# Side-chain swaps in an antibody Fv against a Bacillales MmcQ-like protein

Target, the MmcQ-like protein (residues unprefixed): MVTTDDVRDLALSLSETEEHEHLGKLSFRVRNKIFAVIQPDGVSVAMKTTHDNREAYTSIAPEVFRVPDSFAKLSFMMVRIDRINQKEFGDLLIQAWKLVSPKKLVKAYSESCNR

Starting Fv (heavy chain H: and light chain L:, each numbered sequentially): VH: QVQLVQSGAEVKKPGASVKVSCKASGYIPLIAGFNWMRQAPGQGLEWMGWILTRSGGTKYADKFQGRVTFTLDTSISTAYMELSRLRSDDTAVYYCARDKSLSYSLDYWGQGTLVTVSS VL: DVVMTQSPLSLPVTLGQPASISCRSSQSPPFSSSSSSFHWYLQKPGQSPQLLIYKLSNRASGVPDRFSGSGSGTDFTLKISRVEAEDVGVYYCMQERITPDTFGQGTKLEIK

Structure prediction before any mutation:
Amino acid sequence: MVTTDDVRDLALSLSETEEHEHLGKLSFRVRNKIFAVIQPDGVSVAMKTTHDNREAYTSIAPEVFRVPDSFAKLSFMMVRIDRINQKEFGDLLIQAWKLVSPKKLVKAYSESCNR
Amino acid sequence: QVQLVQSGAEVKKPGASVKVSCKASGYIPLIAGFNWMRQAPGQGLEWMGWILTRSGGTKYADKFQGRVTFTLDTSISTAYMELSRLRSDDTAVYYCARDKSLSYSLDYWGQGTLVTVSS
Amino acid sequence: DVVMTQSPLSLPVTLGQPASISCRSSQSPPFSSSSSSFHWYLQKPGQSPQLLIYKLSNRASGVPDRFSGSGSGTDFTLKISRVEAEDVGVYYCMQERITPDTFGQGTKLEIK
């Protein structure tokens, strides 16, 4: 199980991540591009993804991953952090951060992990 | 009941590679990933890394980075660990264990696979 | 890396007596204590490790209530209220908060 504090700590550990709070939502951004948003319910996180990946995730694990109608034209999916393994969530969060980050930051991250 | 059944013992020469399989059977799939550990003779447990079942994403302990590869064949519920450029200090029992979807615990372990590296 | 230090490394115990195993981590986890990532495993002679206690104090399925886990900060304890013959083996503590995941050295419990 992942907590909202876990989400904050993981997101803020990623280079150039800025935290913004507005109306009970907590967003995480790189150069103003959002990659994750903690929802007011404290158990849902909107996460940057690709349309292909979110189709795969929602097909395999609909109890964890869903696409609200309001997300139809967005490259995001909703994740239940109370229903996801922490290692899987961490991997998804890093991928979300990569999708919004400049290639230079992604390259630096990969080199620090020997990828 | 859940079982992880690993491939049989192997004897290898230094410089070779080994690929150990870990087949999940008799369970309903709520597996987030597979972890790999090893245990040298008379020694403790050492974590090697994990692979996630949904994304195929991997994490390797630094000492194995560049020599180890984890893969999945989801069609047969099987995880694989391949270790290359073997040396004598890679002699160990290698274990797979599942990482449960809602738990941060390795609740089911394979029986282990002895890999002996000798000239 | 987080070093997990177990004490004692060898634990001879008389049947029916209590046993206690300590585990100390070299650093506190950076996350809140509510998401404890400390576990205990038992490796019985000739067997694979098995999960004993997860998330500090939760007994795994089928684990008798004579086993209990506790701790805070960097200090963790596994207790067996009354040792039985089936409890022999090597006990490992484990952390998975900070990569790489690390195990303690193991504590070998034997019946005197």
């Amino acid at each position: 199980m992942v907590t909202t504090d876990d989400v904050r700590d993981l997101a803020l550990s990623l280079s150039e991540t800025e935290e913004h709070e507005h109306l009970g939502k907590l967003s995480f951004r790189v150069r103003n591009k959002i990659f994750a948003v903690i929802q007011p319910d404290g158990v849902s996180v909107a996460m940057k993804t690709t349309h292909d990946n979110r189709e795969a995730y929602t097909s395999i694990a609909p109890e964890v991953f869903r696409v609200p109608d309001s997300f139809a034209k967005l490259s995001f999916m909703m994740v239940r952090i109370d229903r996801i393994n922490q290692k899987e969530f961490g991997d998804l969060l890093i991928q979300a951060w990569k999708l919004v980050s400049p290639k230079k930051l992604v390259k630096a991250y990969s080199e620090s992990c020997n990828r | 009941q859940v079982q992880l059944v690993q491939s049989g013992a192997e004897v290898k020469k230094p410089g070779a590679s080994v690929k150990v399989s870990c087949k999940a059977s008799g369970y309903i799939p709520l597996i987030a990933g597979f972890n790999w550990m090893r245990q040298a003779p008379g020694q403790g447990l050492e974590w090697m890394g994990w692979i996630l079942t949904r994304s195929g994403g991997t994490k390797y302990a630094d000492k194995f980075q560049g020599r180890v590869t984890f893969t999945l064949d989801t069609s047969i519920s099987t995880a694989y660990m391949e270790l290359s450029r073997l040396r004598s200090d890679d002699t160990a029992v290698y274990y797979c264990a599942r990482d449960k979807s809602l738990s941060y615990s390795l609740d089911y372990w394979g029986q282990g696979t002895l890999v002996t590296v000798s000239s | 890396d987080v070093v997990m230090t177990q004490s004692p490394l060898s634990l001879p115990v008389t049947l029916g007596q209590p046993a206690s195993i300590s585990c100390r981590s070299s650093q506190s986890p950076p996350f809140s204590s509510s998401s404890s990532s400390f576990h205990w495993y038992l490796q019985k002679p000739g067997q694979s490790p098995q999960l004993l206690i997860y998330k500090l104090s939760n007994r795994a399925s089928g684990v008798p209530d004579r086993f209990s886990g506790s701790g805070s900060g960097t200090d963790f304890t596994l207790k067996i209220s009354r040792v039985e013959a089936e409890d022999v083996g090597v006990y490992y503590c484990m952390q998975e908060r900070i990569t790489p995941d690390t195990f303690g050295q193991g504590t070998k419990l034997e019946i005197k």

Every structure and outcome here comes from computational prediction, and nothing is measured in a laboratory.

## Trial 1: H:R54L

H:Arg54, in CDR-H2, lies against target Tyr57 and Ile60 and forms a salt bridge with Glu88. What happens with leucine there?

Prediction: The variant is predicted to bind far more weakly, so the start remains the parent sequence. No reliable pose emerges. In this setting, leucine probably cannot make up for the lost charge pair.

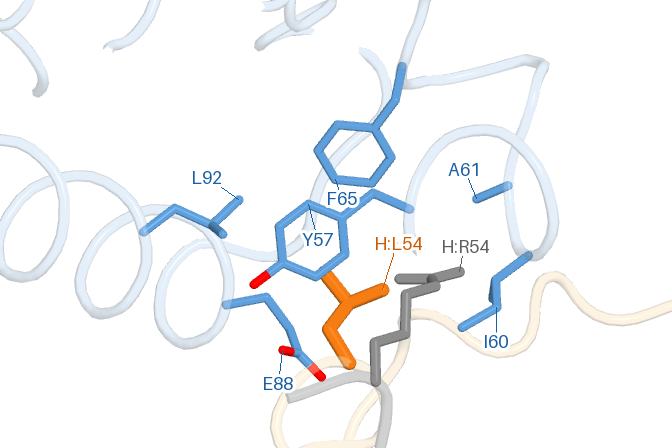
H:R54L near target Tyr57, Ile60 and Glu88, with the old side chain gray, the new one orange and target residues blue. Each close-up shows one of several predicted models, with close polar atoms joined by dashes; a bond that most other predictions lack is treated as absent in the text.

## Trial 2: L:S35R

L:Ser35, in CDR-L1, has no lasting contact with the target. Does a long, positive arginine make a difference?

Prediction: Predicted binding is essentially unchanged, and serine stays. Arginine only grazes Met1, apparently too lightly to matter.

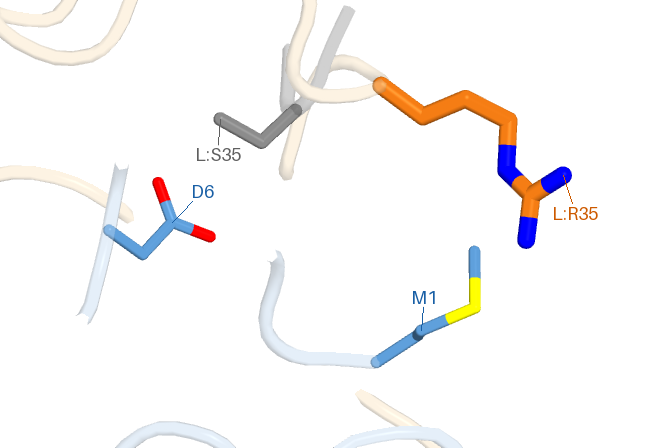
L:S35R near target Met1 and Asp6.

## Trial 3: H:Y104D

H:Tyr104, in CDR-H3, hydrogen-bonds to the backbone of Met1 and Val2 and rests against Met1, Asn85 and Gln86. How does aspartate compare?

Prediction: This swap is expected to hurt badly and is dropped. The Fv cannot be placed with confidence. A short, charged group may be costly to bury where the ring sat.

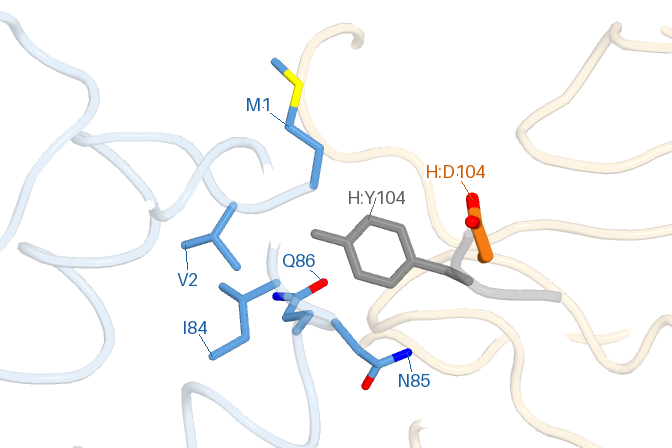
H:Y104D overlaid on the parent pose, near target Met1, Asn85 and Gln86.

## Trial 4: L:S34K

L:Ser34, in CDR-L1, makes no consistent target contact. What does lysine do here?

Prediction: Predicted binding stays about the same, and the parent sequence stands. Lysine finds no steady partner either, and H:Tyr104 loses its packing against Asn85 at little apparent cost.

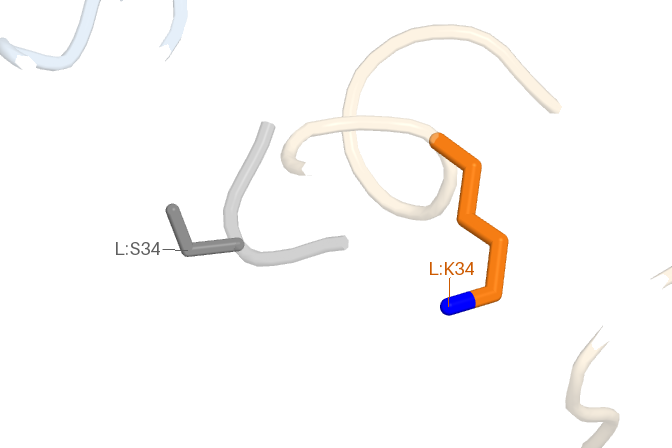
L:S34K with the parent overlaid on the new pose and no target residue near enough to draw.

## Trial 5: H:D99E

H:Asp99, in CDR-H3, hydrogen-bonds to Asn85 and forms a salt bridge with Lys87. What follows from glutamate, with the same charge and one more carbon?

Prediction: Predicted binding is much weaker, so aspartate stays. There is no dependable pose, which suggests that this polar site has little room for extra length.

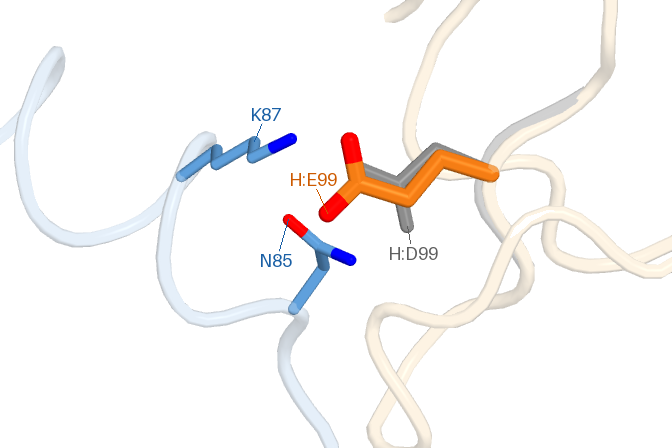
H:D99E overlaid on the parent pose, near target Asn85 and Lys87.

## Trial 6: H:R54L/H:L102G/H:Y104N

H:Arg54 pairs with Glu88, H:Leu102 in CDR-H3 touches Arg83, and H:Tyr104 reaches Met1, Val2, Asn85 and Gln86. What if they become leucine, glycine and asparagine together?

Prediction: The combination is predicted to strengthen binding and becomes the parent sequence. The Fv shifts on the target. H:Leu54 nestles among Tyr57, Phe65, Glu88 and Leu92, its backbone hydrogen-bonding to Glu88. H:Gly102 bonds backbone to backbone with Met1, while H:Asn104 hydrogen-bonds to Asn85 and Gln86 and touches Lys87.

Elsewhere, H:Leu30 now meets Arg83, Ile84 and Asn85. Lys87 loses its bonds to H:Asn35 and H:Asp99, and Asn85 loses one to the H:Lys100 backbone. Since H:R54L alone is expected to hurt, leucine's fit probably depends on the accompanying changes, and no single swap earns the credit.

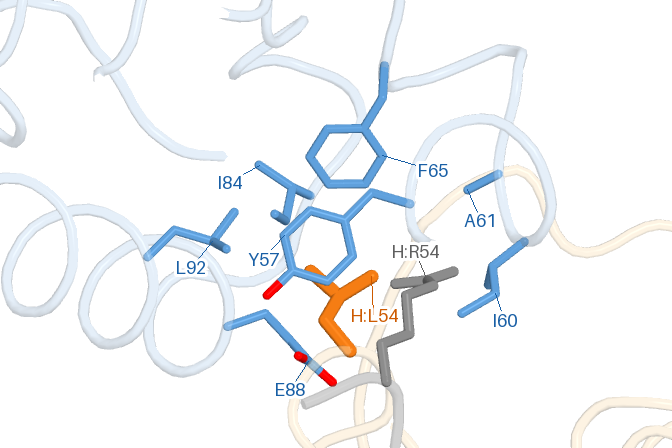
H:R54L near target Tyr57, Phe65, Glu88 and Leu92.

## Trial 7: H:G57H

H:Gly57, in CDR-H2, has no stable contact with the target. What comes of putting histidine there?

Prediction: Predicted binding is improved, and the swap joins the parent sequence. Histidine lies against Asp91 and hydrogen-bonds to it. Its polar ring likely supplies a partner for this acidic helix residue that glycine cannot offer.

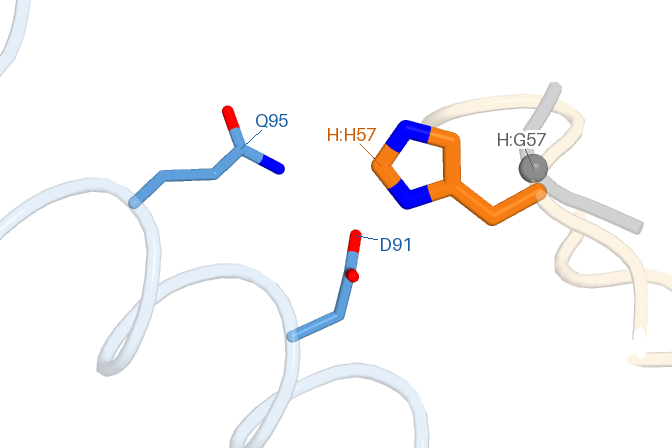
H:G57H near target Asp91 and Gln95.

## Trial 8: H:S101D

H:Ser101, in CDR-H3, only brushes Met1. How does aspartate fare?

Prediction: Predicted binding is sharply reduced, and serine stays. No convincing pose forms. Such a slight contact does not explain the loss, though added charge might disturb the loop.

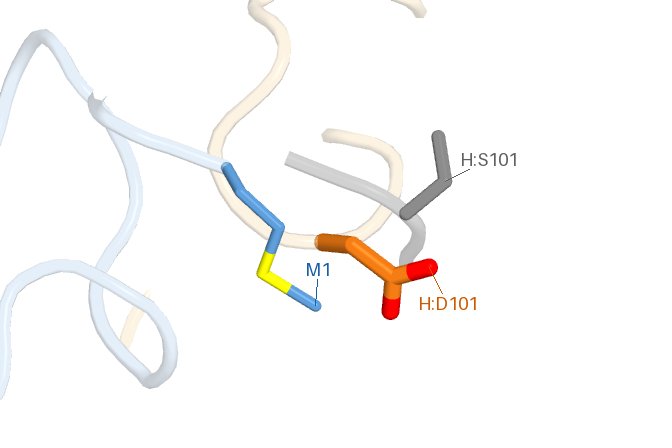
H:S101D overlaid on the parent pose, near target Met1.

## Trial 9: H:L54W/H:H57V/H:S101Y

H:Leu54 sits among Tyr57, Phe65, Glu88 and Leu92, H:His57 bonds to Asp91, and H:Ser101 skims Met1. What do tryptophan, valine and tyrosine do in their places?

Prediction: Together they are predicted to weaken binding greatly, and none is kept. The complex has no trustworthy pose. Added bulk or the lost histidine bond could be responsible, but this trial cannot separate them.

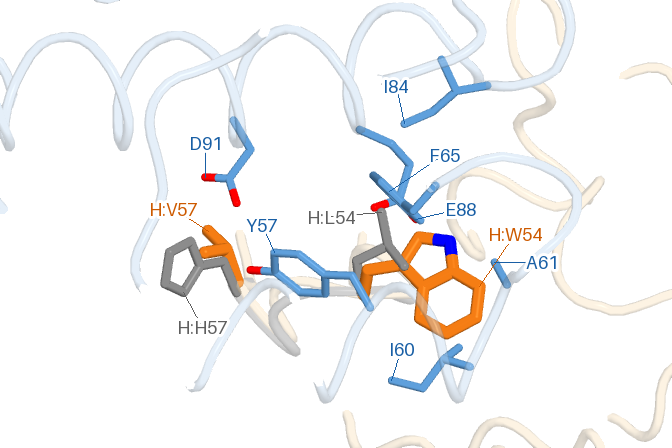
H:L54W/H:H57V overlaid on the parent pose, near target Tyr57, Phe65, Glu88 and Asp91.

## Trial 10: H:L30K

H:Leu30, in CDR-H1, leans on Arg83, Ile84 and Asn85. What changes with lysine?

Prediction: The Fv is predicted to bind much more weakly, so leucine stays. The pose moves, leaving lysine just within reach of Glu63. H:Leu54 gains contact with Ile60, but backbone hydrogen bonds vanish from H:Ile31 to Arg83 and Asn85 and from H:Gly33 to Glu88. Positive charge beside Arg83 may displace the loop.

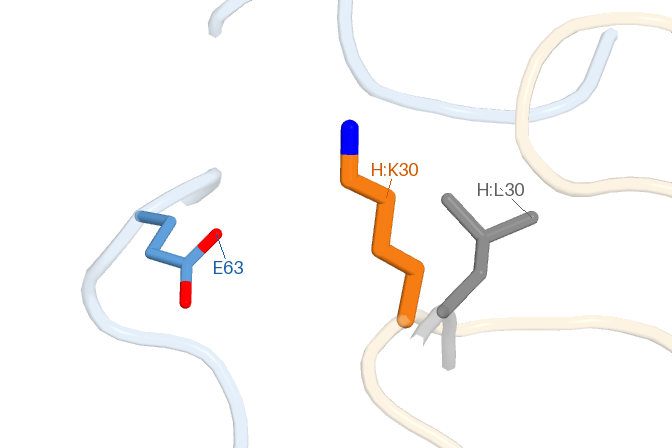
H:L30K near target Glu63, with the parent overlaid on the new pose.

## Trial 11: H:L52K

H:Leu52, in CDR-H2, lies across Lys87, Glu88 and Asp91. How does lysine suit these charged neighbours?

Prediction: The swap is expected to hurt severely and is set aside. No clear pose results. Leucine probably covers the carbon portions of these side chains, where lysine would bury a charge near Lys87.

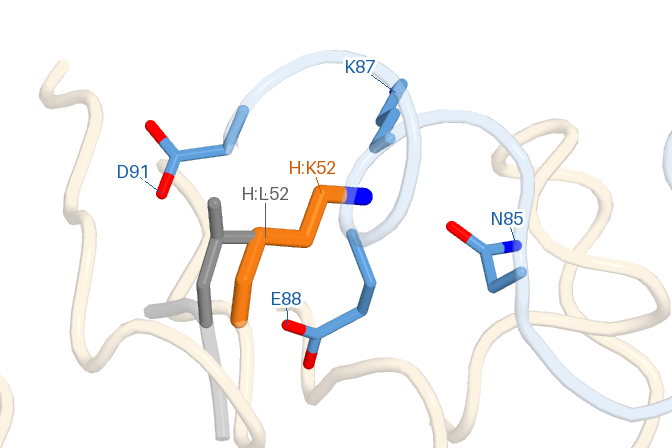
H:L52K overlaid on the parent pose, near target Lys87, Glu88 and Asp91.

## Trial 12: H:L54W

H:Leu54 contacts Tyr57, Phe65, Glu88 and Leu92. What does tryptophan do on its own?

Prediction: Predicted binding is far weaker, and leucine remains. The Fv finds no settled position, plausibly because the double ring is too large. This swap could suffice to explain trial 9, although that does not clear the other two.

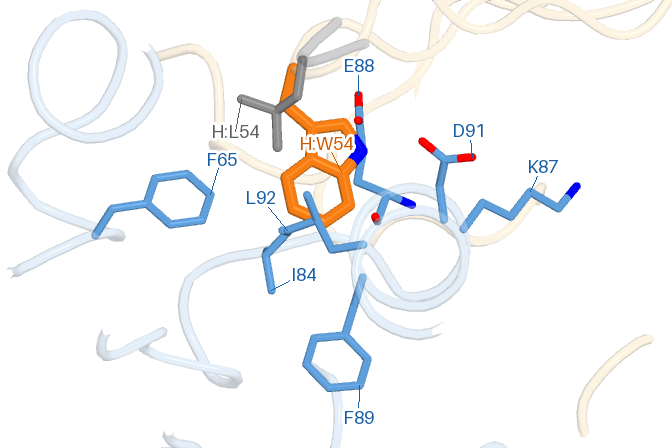
H:L54W overlaid on the parent pose, near target Phe65, Glu88 and Leu92.

## Trial 13: H:G102L

H:Gly102 shares a backbone hydrogen bond with Met1. What if the starting leucine returns?

Prediction: This swap is expected to help and enters the parent sequence. Leucine keeps the bond and adds packing against Met1, Arg83, Ile84 and Asn85, while H:Asn104 gains bonds to the backbones of Met1 and Gln86. H:Leu30 lets go of Ile84 and Asn85, and H:Ile31 loses its bond to Arg83. Filling the space beside glycine seems to outweigh those losses.

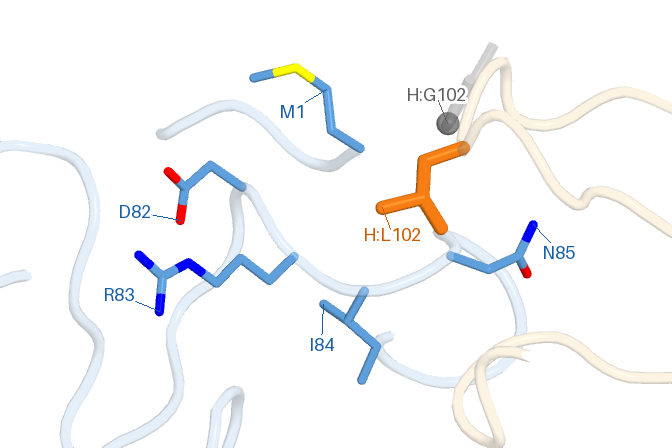
H:G102L near target Met1, Arg83, Ile84 and Asn85.

## Trial 14: H:I31T

H:Ile31, in CDR-H1, touches Val64 and Ile84 and bonds backbone to backbone with Asn85. Does the smaller, polar threonine alter things?

Prediction: Predicted binding is about level, so isoleucine stays. Threonine keeps the Ile84 and Asn85 contacts and gives up Val64 for a hydrogen bond to the Arg83 backbone, apparently an even trade.

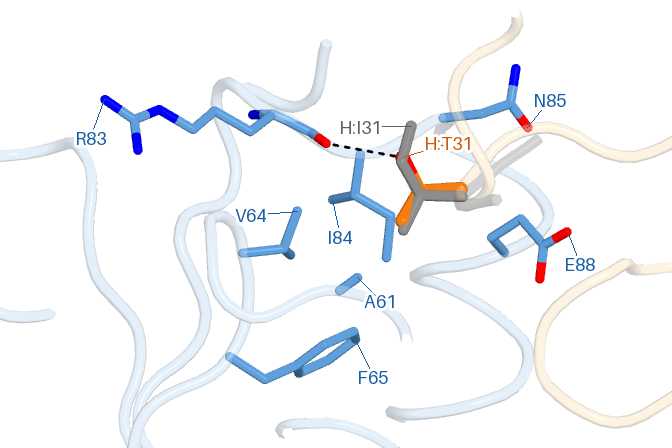
H:I31T near target Val64, Arg83, Ile84 and Asn85.

## Trial 15: H:L52P/H:L54E/L:S33D

H:Leu52 covers Lys87, Glu88 and Asp91, H:Leu54 occupies the patch around Phe65, and L:Ser33 in CDR-L1 hydrogen-bonds to Asp9. What happens with proline, glutamate and aspartate, respectively?

Prediction: Predicted binding is greatly reduced, and the parent sequence stands. No pose is reliable. Proline might distort CDR-H2, and the new acids might repel Glu88 and Asp9, but their separate effects are unknown.

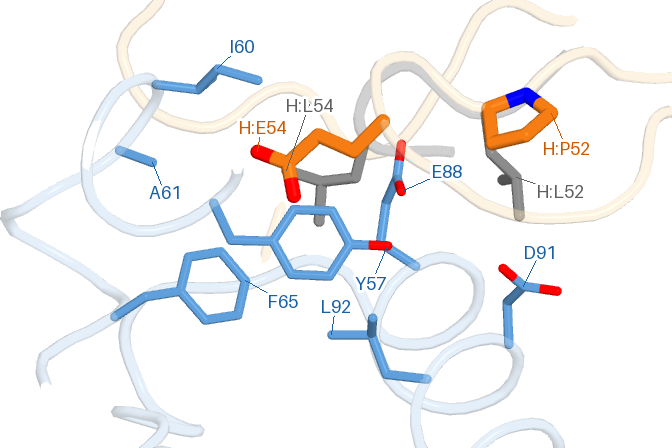
H:L52P/H:L54E overlaid on the parent pose, near target Phe65, Glu88, Asp91 and Leu92.

## What does this target want from a binder?

The best-ranked variant, from trial 13, carries H:R54L/H:G57H/H:Y104N relative to the start. It is predicted to bind far more tightly than the start, with moderate confidence in the modelled interface.

Final Fv: VH: QVQLVQSGAEVKKPGASVKVSCKASGYIPLIAGFNWMRQAPGQGLEWMGWILTLSGHTKYADKFQGRVTFTLDTSISTAYMELSRLRSDDTAVYYCARDKSLSNSLDYWGQGTLVTVSS VL: DVVMTQSPLSLPVTLGQPASISCRSSQSPPFSSSSSSFHWYLQKPGQSPQLLIYKLSNRASGVPDRFSGSGSGTDFTLKISRVEAEDVGVYYCMQERITPDTFGQGTKLEIK

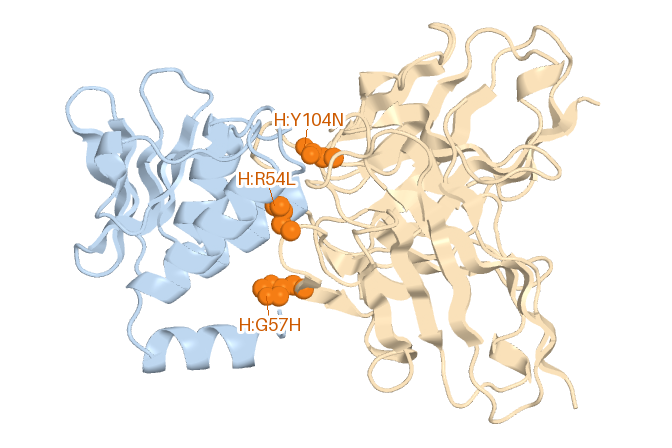
The final complex, with the target pale blue, the Fv pale orange and side chains that differ from the start as orange spheres.

The predictions favor medium-sized hydrophobic side chains at the packing positions: H:Leu52 across Lys87, Glu88 and Asp91, H:Leu102 against Met1 and the Arg83 to Asn85 loop, and H:Leu30, now beside Ile60. H:Leu54 suits the Tyr57, Phe65 and Leu92 patch, but is favored only in company with a changed CDR-H3.

They also favor well-placed polar partners: H:His57 for Asp91, the short H:Asp99 for Asn85, and the neutral H:Asn104 for Met1 and Gln86. L:Glu96 and L:Asp101 form salt bridges with Lys87, though no trial tests them. Isoleucine or threonine serves at H:31, and positive charge at L:34 or L:35 adds no predicted benefit.

The predictions argue against lysine at H:30 or H:52, aspartate at H:101 or H:104, a longer acid at H:99, and the bulk of tryptophan at H:54.